Side-chain swaps in an antibody Fv modelled against a Paenibacillaceae protein

The target was a helix-turn-helix conjugative transposon-like domain-containing protein from Paenibacillaceae, possibly a single domain of it.

Target sequence: MEAQNDPRVVPDDEFLTLLHRAKQNDPEAVLQLIELYKGDILRVSKYIHSPAEDAVSDIILEFLELIKEQEDQDK

Starting Fv, with heavy (HC) and light (LC) chains each numbered sequentially: VH: EVQLVESGGGVVQPGGSLRLSCAASGFIFIAAEMSWIRQAPGKGLEWVSGISVIVNFPYYRDSVKGRFTISRDNSRKTLYLQMNSLRAEDTAVYYCARRLFGGGGISRIDYWGQGTTVTVSS VL: DIVMTQTPLSLPVTPGEPASISCRSNQDISDDDGDSYLEWYLQKPGQSPRLLIYKASNRASGVPDRFSGSGAGTDFTLRISRVEAEDVGVYYCMQNEYLPFTFGQGTKVDIK

Here is the predicted structure of the unmutated complex.
Amino acid sequence: MEAQNDPRVVPDDEFLTLLHRAKQNDPEAVLQLIELYKGDILRVSKYIHSPAEDAVSDIILEFLELIKEQEDQDK
Amino acid sequence: EVQLVESGGGVVQPGGSLRLSCAASGFIFIAAEMSWIRQAPGKGLEWVSGISVIVNFPYYRDSVKGRFTISRDNSRKTLYLQMNSLRAEDTAVYYCARRLFGGGGISRIDYWGQGTTVTVSS
Amino acid sequence: DIVMTQTPLSLPVTPGEPASISCRSNQDISDDDGDSYLEWYLQKPGQSPRLLIYKASNRASGVPDRFSGSGAGTDFTLRISRVEAEDVGVYYCMQNEYLPFTFGQGTKVDIK
């Protein structure tokens, strides 16, 4: 019996490629990472006192800084 | 294979401190939101704290806020819980758990460690 | 805090028969898109919890298809179409839409 994949899970190899592209400032990769984590971004934004759109922008900037600070990851 | 291994549990008096660690392997650590969930002896599960992927933002249940501090070290692939001012009701097995995000921002806690035991007693 | 209430708290089962566990929240746990972020876990004796169902009805990887979840808003059900001996343990529902995330009390499933 073949194992079933959960189609809503991003495979590790795809995530690493996406992360590498984002570190190189590829705008499509950055947007895909933001989309992947949009639920978490929105949840964090509820704890910031700014208007919601300003809070989301600040969180995205911090996320991009965090990505660029990360050393290459492995499994 | 995904592994989460908790350590740092022990026996401590009320008012004491402990630091729990959770060593992670087998997955991309920075891709996951990490959580601590506890289970008092003979009782159900209780979410304690989480730390977001985004900006390492910490969340706490009210009963531990101000006493516990969650943190993560991405280079060491390790999650921490610093527990101060411990009380008897903090006695539990503490589980490390990962929460993965999928397409469209869907997330779920899909893997749990084996737990480490904290006993707070006089 | 959102209170999750499970019924029954104890569920003796006969292998081969269906079983159902109910989970009710005291507030609607739907997000803006109408999705309910409700998960089901099984904790077998002496083991850590294992994810069975997420987002009310999605089976996690490696979970047998005899497990299914349904419901939305405030009322949710975990169904086992044909109980097996290996299914014994404590089942928990959890909502993870609103902080703090909260679990039901657990339903202990045992063989009769």
């Amino acid at each position: 019996m073949e194992a079933q994949n959960d189609p809503r899970v991003v495979p590790d190899d795809e995530f690493l490629t996406l992360l590498h592209r984002a570190k190189q400032n590829d705008p499509e990769a950055v947007l895909q990472l933001i989309e992947l984590y949009k639920g978490d971004i929105l949840r964090v934004s509820k704890y910031i006192h700014s208007p919601a759109e300003d809070a989301v922008s600040d969180i995205i900037l911090e996320f991009l800084e965090l990505i660029k600070e990360q050393e290459d990851q492995d499994k | 294979e995904v592994q989460l291994v908790e350590s740092g549990g022990g026996v401590v008096q009320p008012g004491g401190s402990l630091r729990l660690s959770c060593a992670a392997s087998g997955f991309i650590f920075i891709a996951a939101e990490m959580s601590w969930i506890r289970q008092a002896p003979g009782k159900g599960l209780e979410w304690v704290s989480g730390i977001s992927v985004i900006v390492n933002f910490p969340y706490y249940r009210d009963s531990v806020k101000g006493r516990f501090t969650i943190s993560r070290d991405n280079s060491r692939k390790t999650l921490y819980l610093q527990m101060n001012s411990l009380r008897a009701e903090d006695t539990a097995v503490y589980y490390c758990a990962r929460r993965l995000f999928g397409g469209g921002g869907i997330s779920r806690i899909d893997y749990w460690g084996q737990g480490t035991t904290v006993t707070v007693s006089s | 805090d959102i209170v999750m209430t499970q019924t029954p708290l104890s569920l003796p089962v006969t292998p081969g028969e269906p079983a159902s566990i109910s989970c009710r929240s005291n507030q609607d746990i739907s997000d803006d898109d109408g999705d309910s972020y409700l998960e089901w876990y099984l904790q077998k004796p002496g083991q850590s919890p294992r994810l069975l169902i997420y987002k009310a009805s999605n089976r996690a990887s490696g979970v047998p298809d005899r497990f299914s979840g349904s419901g939305a808003g405030t009322d949710f059900t975990l169904r086992i179409s044909r109980v097996e001996a290996e299914d014994v343990g404590v089942y928990y529902c959890m909502q993870n839409e609103y902080l703090p995330f909260t679990f039901g009390q657990g339903t202990k499933v045992d063989i009769k």

All structures and binding effects described here were computed, not measured.

The first trial swapped HC Gly26 to Asp and HC Arg99 to Val. The glycine had grazed target Asp12 and Lys75, and the arginine had sat near the similarly charged target Arg43. The ranking was essentially unchanged, so the starting sequence remained the working design. HC Asp26 only brushed Lys75 and HC Val99 made no lasting contact. Any relief of repulsion may have been offset by contacts lost at target Arg8 and Arg43.

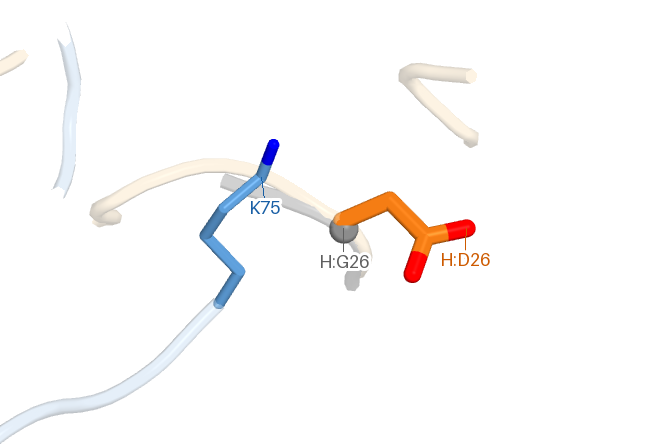
HC Gly26 to Asp beside target Lys75, with the old side chain gray, the new one orange and target residues blue. The close-ups each come from a single predicted structure, whose polar contacts are dashed; the discussion ignores those that don't recur across predictions.

Trial 2 swapped HC Phe29 to Leu, HC Ser52 to Thr and HC Gly102 to Thr. The phenylalanine had not engaged the target, the serine had skimmed target Asp40 and Val44, and the glycine target Arg8 and Leu36. This variant ranked worse. Its position on the target could not be modelled reliably, leaving no contacts to interpret.

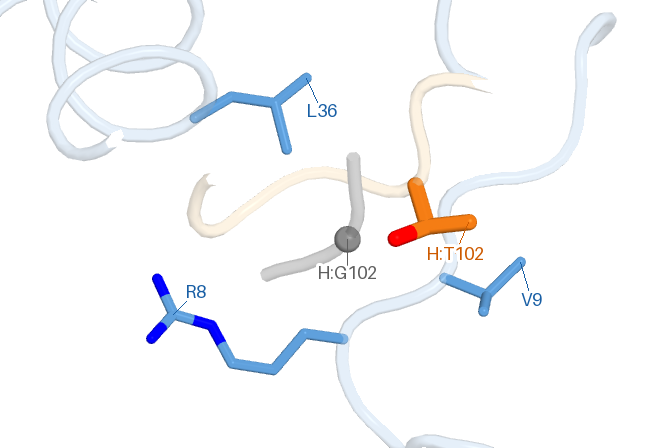
HC Gly102 to Thr with target Arg8, Val9 and Leu36.

In trial 3, HC Ile30, which lay against target Gln70 and Gln73, was swapped to Phe, and HC Phe101, against target Tyr37 and Asp40, to Ile. The modelled interface improved, and this became the working design. HC Phe30, in CDR-H1, additionally reached target Phe15, Leu19 and Ile67, whereas HC Ile101 made only light contacts. The ring's access to this hydrophobic patch was the likelier cause, although neither swap was tested alone.

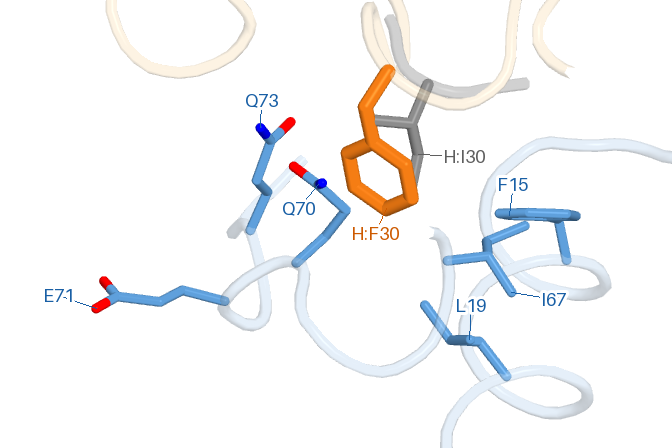
HC Ile30 to Phe among target Phe15, Leu19, Ile67 and Gln70.

Trial 4 combined HC Ile54 to Val with LC Asp32 to Tyr, LC Tyr37 to Asp and LC Phe101 to Tyr. The isoleucine, in CDR-H2, had nestled among target Tyr37, Asp40, Ile41, Val44 and Phe63. Of the LC residues, only the phenylalanine had a steady partner, target Arg43. The combination was computed to be favorable and was carried forward. HC Val54 kept its neighbors and added target Ile59, LC Tyr32 met target Leu42, and LC Tyr101 stayed on Arg43, which now formed a salt bridge with LC Asp37. Charge pairing and wider hydrophobic contact plausibly both contributed.

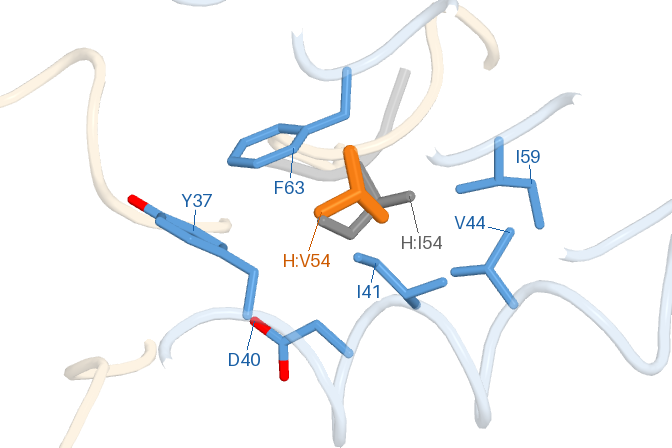
HC Ile54 to Val among target Tyr37, Asp40, Ile41, Val44, Ile59 and Phe63.

Trial 5 swapped HC Arg99, still near target Arg43, to Glu, and HC Ser107, hydrogen-bonded to target Asp40, to Gln. The result was expected to be a weaker binder and was dropped. Both new residues bonded to Arg43, HC Glu99 through a salt bridge, but LC Asp37 lost its own bridge there. HC Glu33 also ended up near the negative Asp40. The added acid may have displaced an existing partner while crowding negative charges together.

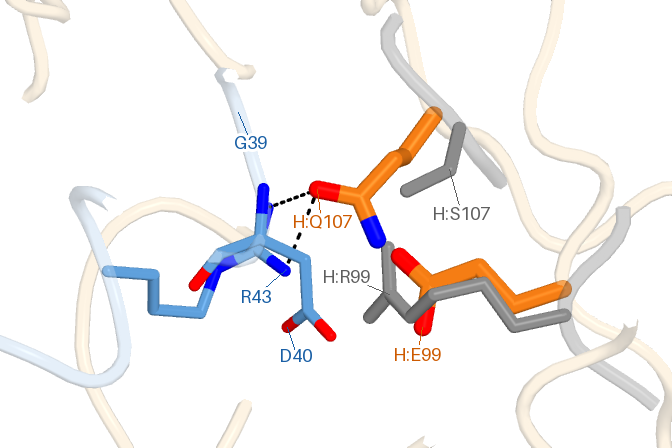
HC Ser107 to Gln and HC Arg99 to Glu with target Gly39, Asp40 and Arg43.

Trial 6 paired HC Phe29 to Leu, at a position away from the target, with LC Tyr98 to Arg, where the ring had rested on target Lys46. The modelled interface deteriorated. LC Arg98 hardly reached the lysine, plausibly a poor partner for another positive charge. HC Leu29 again made no contact, but its presence in two unfavorable variants suggested that the phenylalanine might support its loop.

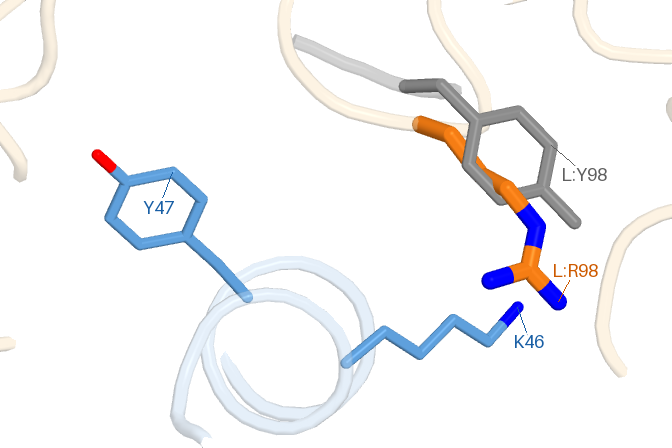
LC Tyr98 to Arg beside target Lys46 and Tyr47.

In trial 7, HC Arg99, near target Arg43, became Lys, and HC Gly103, joined to target Arg8 by a backbone hydrogen bond, became Ser. The effect was computed to be neutral, and the working design stayed. Both the neighboring positive charges and the hydrogen bond persisted, consistent with conservative swaps.

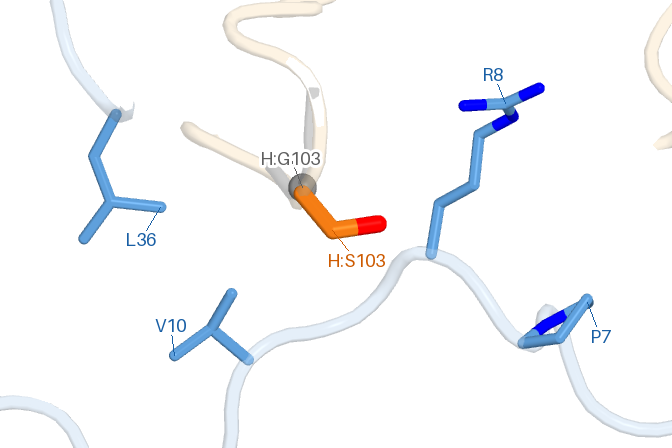
HC Gly103 to Ser with target Pro7, Arg8, Val10 and Leu36.

Trial 8 swapped HC Phe27 to Gly, HC Phe30 to Ile and HC Val55 to Ala. The first had grazed target Asp12 and Asp74, the second had covered target Leu19, Ile67 and Gln70, and the third target Val44 and Ile59. The variant ranked far worse. The Fv shifted on the target, HC Gly27 lost contact, HC Ile30 retained only Gln70, and HC Ala55 touched target Glu62 instead. The smaller side chains probably left both hydrophobic patches underfilled.

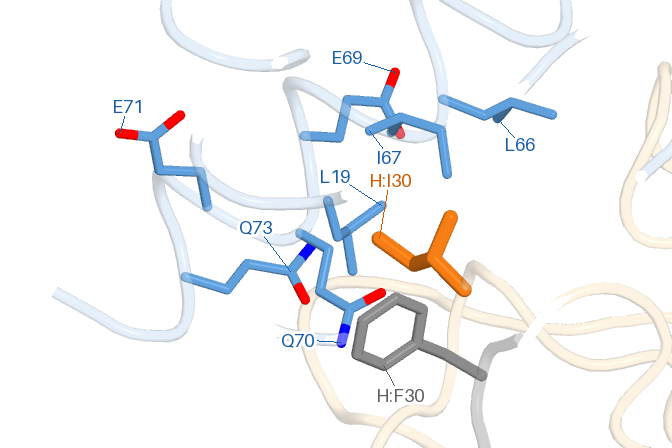
HC Phe30 to Ile near target Leu19, Ile67 and Gln70.

Trial 9 swapped HC Ile101 to Pro, HC Ile106 to Gln, LC Ser61 to Asn and LC Tyr101 to Phe. The old residues had touched, respectively, target Phe15, Leu36 and Tyr37; Arg8; Asp6 and Val9, faintly; and Arg43. The set was computed to be unfavorable. HC Gln106 and LC Asn61 gained hydrogen bonds to Arg8 and the Asp6 backbone, and LC Phe101 kept Arg43. However, HC Pro101 missed Phe15 and CDR-H2 lost several nonpolar contacts, which may have outweighed the new bonds.

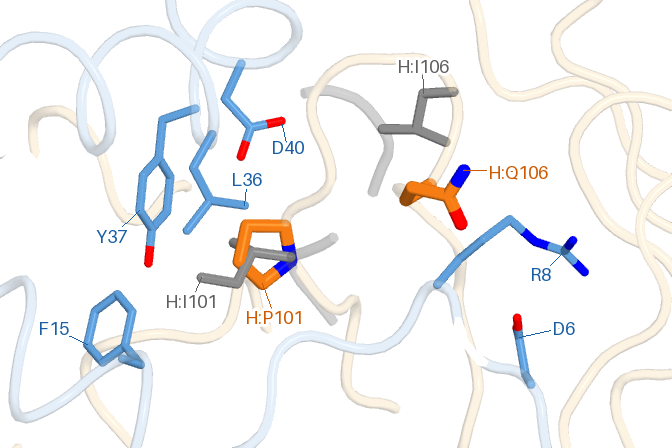
HC Ile101 to Pro and HC Ile106 to Gln with target Asp6, Arg8, Phe15, Leu36 and Tyr37.

Trial 10 swapped HC Glu33 to Asn, HC Ser52 to Leu and HC Val55 to Leu. The glutamate had lacked a stable partner, the serine had skimmed target Val44, and the valine had met Val44 and target Ile59. The variant was expected to be a stronger binder and became the working design. HC Asn33 hydrogen-bonded to target Asp40, HC Leu52 lay against the same residue, and HC Leu55 spanned Ile59 and target Glu62. A neutral amide probably suited Asp40 better than an acid had, though the leucines may have shared the credit.

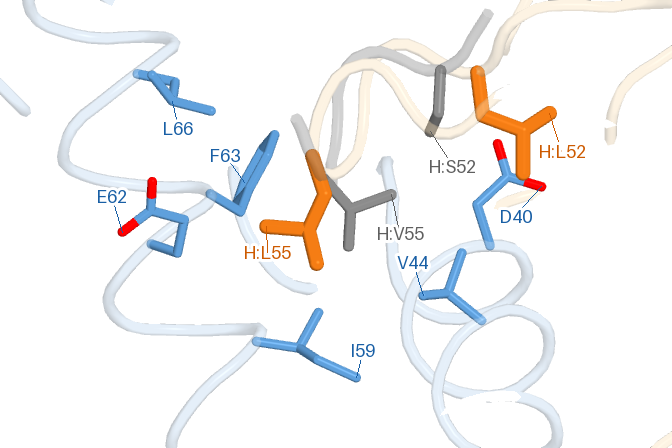
HC Val55 to Leu and HC Ser52 to Leu with target Asp40, Val44, Ile59 and Glu62.

Trial 11 swapped HC Gly26 to Arg, HC Ile28 to Pro, and both HC Gly104 and HC Gly105 to Leu. The isoleucine had contacted target Asp12, Phe15 and Leu16. The glycines had only grazed the target, the first at Asp12 and Lys75 and the others around Glu35. The ranking hardly moved, and the swaps were not kept. HC Pro28 and, faintly, HC Arg26 touched Asp12, while neither leucine engaged. HC Phe30 picked up Leu16, perhaps compensating.

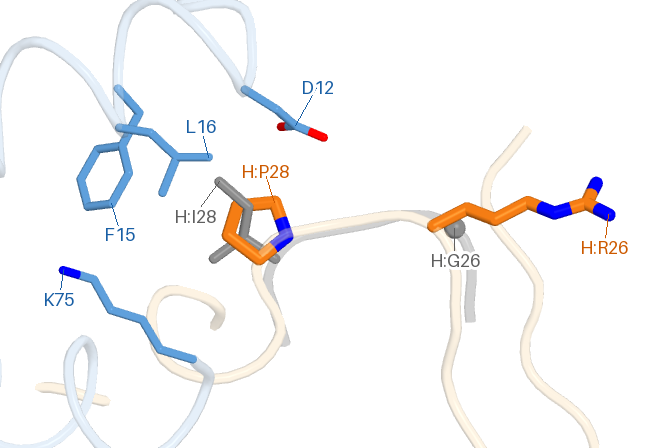
HC Ile28 to Pro and HC Gly26 to Arg with target Asp12, Phe15, Leu16 and Lys75.

Trial 12 swapped HC Phe30 to Leu, HC Ile101 to Pro, HC Gly105 to Lys and LC Ser61 to Arg. The phenylalanine had covered target Phe15, Leu19, Ile67 and Gln70, and the isoleucine target Leu36. The glycine had brushed target Glu35 and Leu36, and the serine the target's N-terminal loop. No appreciable change was computed, so the working design stood. HC Leu30 held Phe15 and Gln70 and gained a backbone hydrogen bond to target Gln73, which may have offset its shorter reach. HC Pro101 met Leu36 and target Tyr37, while the new basic residues made only glancing contact.

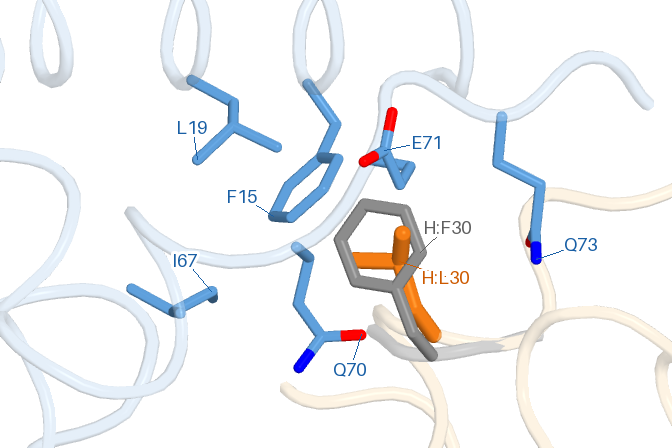
HC Phe30 to Leu among target Phe15, Leu19, Ile67, Gln70 and Gln73.

Trial 13 swapped HC Phe30, on the same patch, to Asp, along with HC Ile106 to Val, HC Arg108 to Tyr and LC Asn96 to Asp. These last three had, respectively, leaned on target Arg8, formed a salt bridge with target Asp6 and made a backbone hydrogen bond to target Arg43. The modelled interface deteriorated sharply. HC Val106 and LC Asp96 preserved their contacts, but HC Asp30 disengaged and HC Tyr108 could not replace the bridge. Both losses probably mattered, a carboxylate being ill suited to a hydrophobic patch.

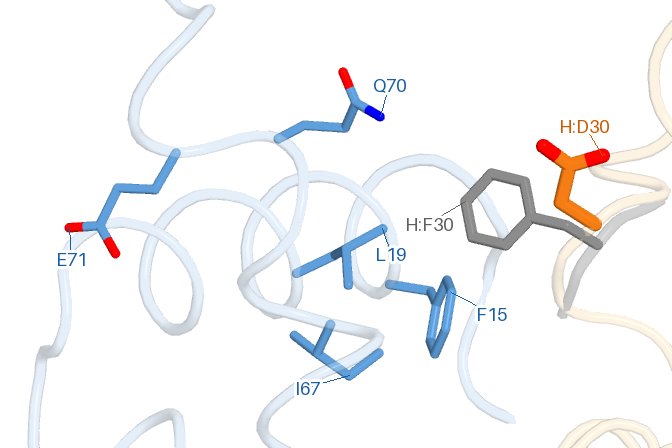
HC Phe30 to Asp near target Phe15, Leu19, Ile67 and Gln70.

Trial 14 swapped HC Phe30 to Thr, HC Val54 and HC Leu55 to Met, and HC Gly105 to Ile. Positions 30 and 105 had begun as in trial 12. The valine had touched target Tyr37, Asp40, Ile41 and Val44, and the leucine target Ile59 and Glu62. A much weaker binder was predicted. The Fv moved, HC Thr30 kept only target Gln70, and HC Ile105 found no partner. HC Met54 met Tyr37 and target Phe63, while HC Met55 took over Asp40 and Ile41. Either the vacated patch or the rearranged CDR-H2 could have been responsible.

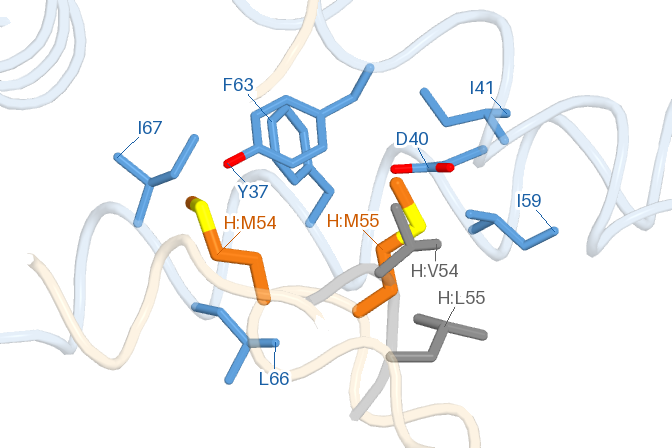
HC Leu55 to Met and HC Val54 to Met with target Tyr37, Asp40, Ile41, Ile59 and Phe63.

Trial 15 swapped HC Phe30, on the target's Phe15 patch, to Val; HC Leu55, against target Ile59 and Glu62, to Ile; and HC Gly105, skimming target Glu35 and Leu36, to Asp. The set was computed to be strongly unfavorable. The Fv was again displaced, with HC Val30 reaching only target Gln70 and HC Asp105 unengaged. Since HC Ile55 kept its partners and added target Val44, position 30 was the likeliest cause, although it was never varied alone.

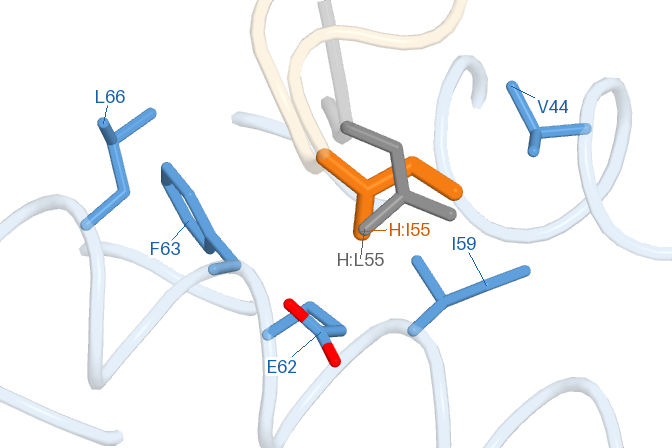
HC Leu55 to Ile with target Val44, Ile59 and Glu62.

The best design overall came from trial 10 and included the swaps from trials 3 and 4. It ranked far better than the start, with a confidently predicted interface.

Final sequence: VH: EVQLVESGGGVVQPGGSLRLSCAASGFIFFAANMSWIRQAPGKGLEWVSGILVVLNFPYYRDSVKGRFTISRDNSRKTLYLQMNSLRAEDTAVYYCARRLIGGGGISRIDYWGQGTTVTVSS VL: DIVMTQTPLSLPVTPGEPASISCRSNQDISDYDGDSDLEWYLQKPGQSPRLLIYKASNRASGVPDRFSGSGAGTDFTLRISRVEAEDVGVYYCMQNEYLPYTFGQGTKVDIK

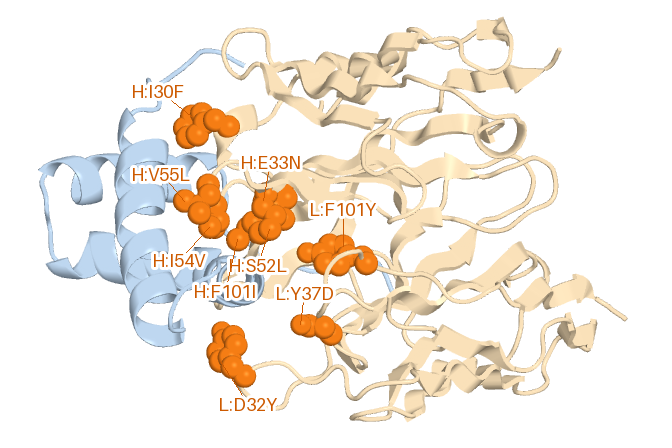
The final complex, with the target pale blue, the binder pale orange and side chains differing from the start as orange spheres.

Taken together, the predictions favored a large hydrophobic residue at HC 30, facing target Phe15, Leu19 and Ile67. Phe served there and Leu was tolerated in one combination, whereas every variant replacing Phe with Ile, Val, Thr or Asp ranked far worse. They also favored aliphatic residues in CDR-H2, with HC Val54 against target Tyr37, Ile41 and Val44, HC Leu55 against target Ile59, and HC Leu52 joining the neutral HC Asn33 at target Asp40. The preferred design paired LC Asp37 with target Arg43 and HC Arg108 with target Asp6, and placed LC Tyr32 on target Leu42. With the caveat that swaps were always tested in groups, the models argued against shrinking the hydrophobic anchors, replacing HC Phe29, adding a competing acid near target Arg43, or setting a positive charge beside target Lys46.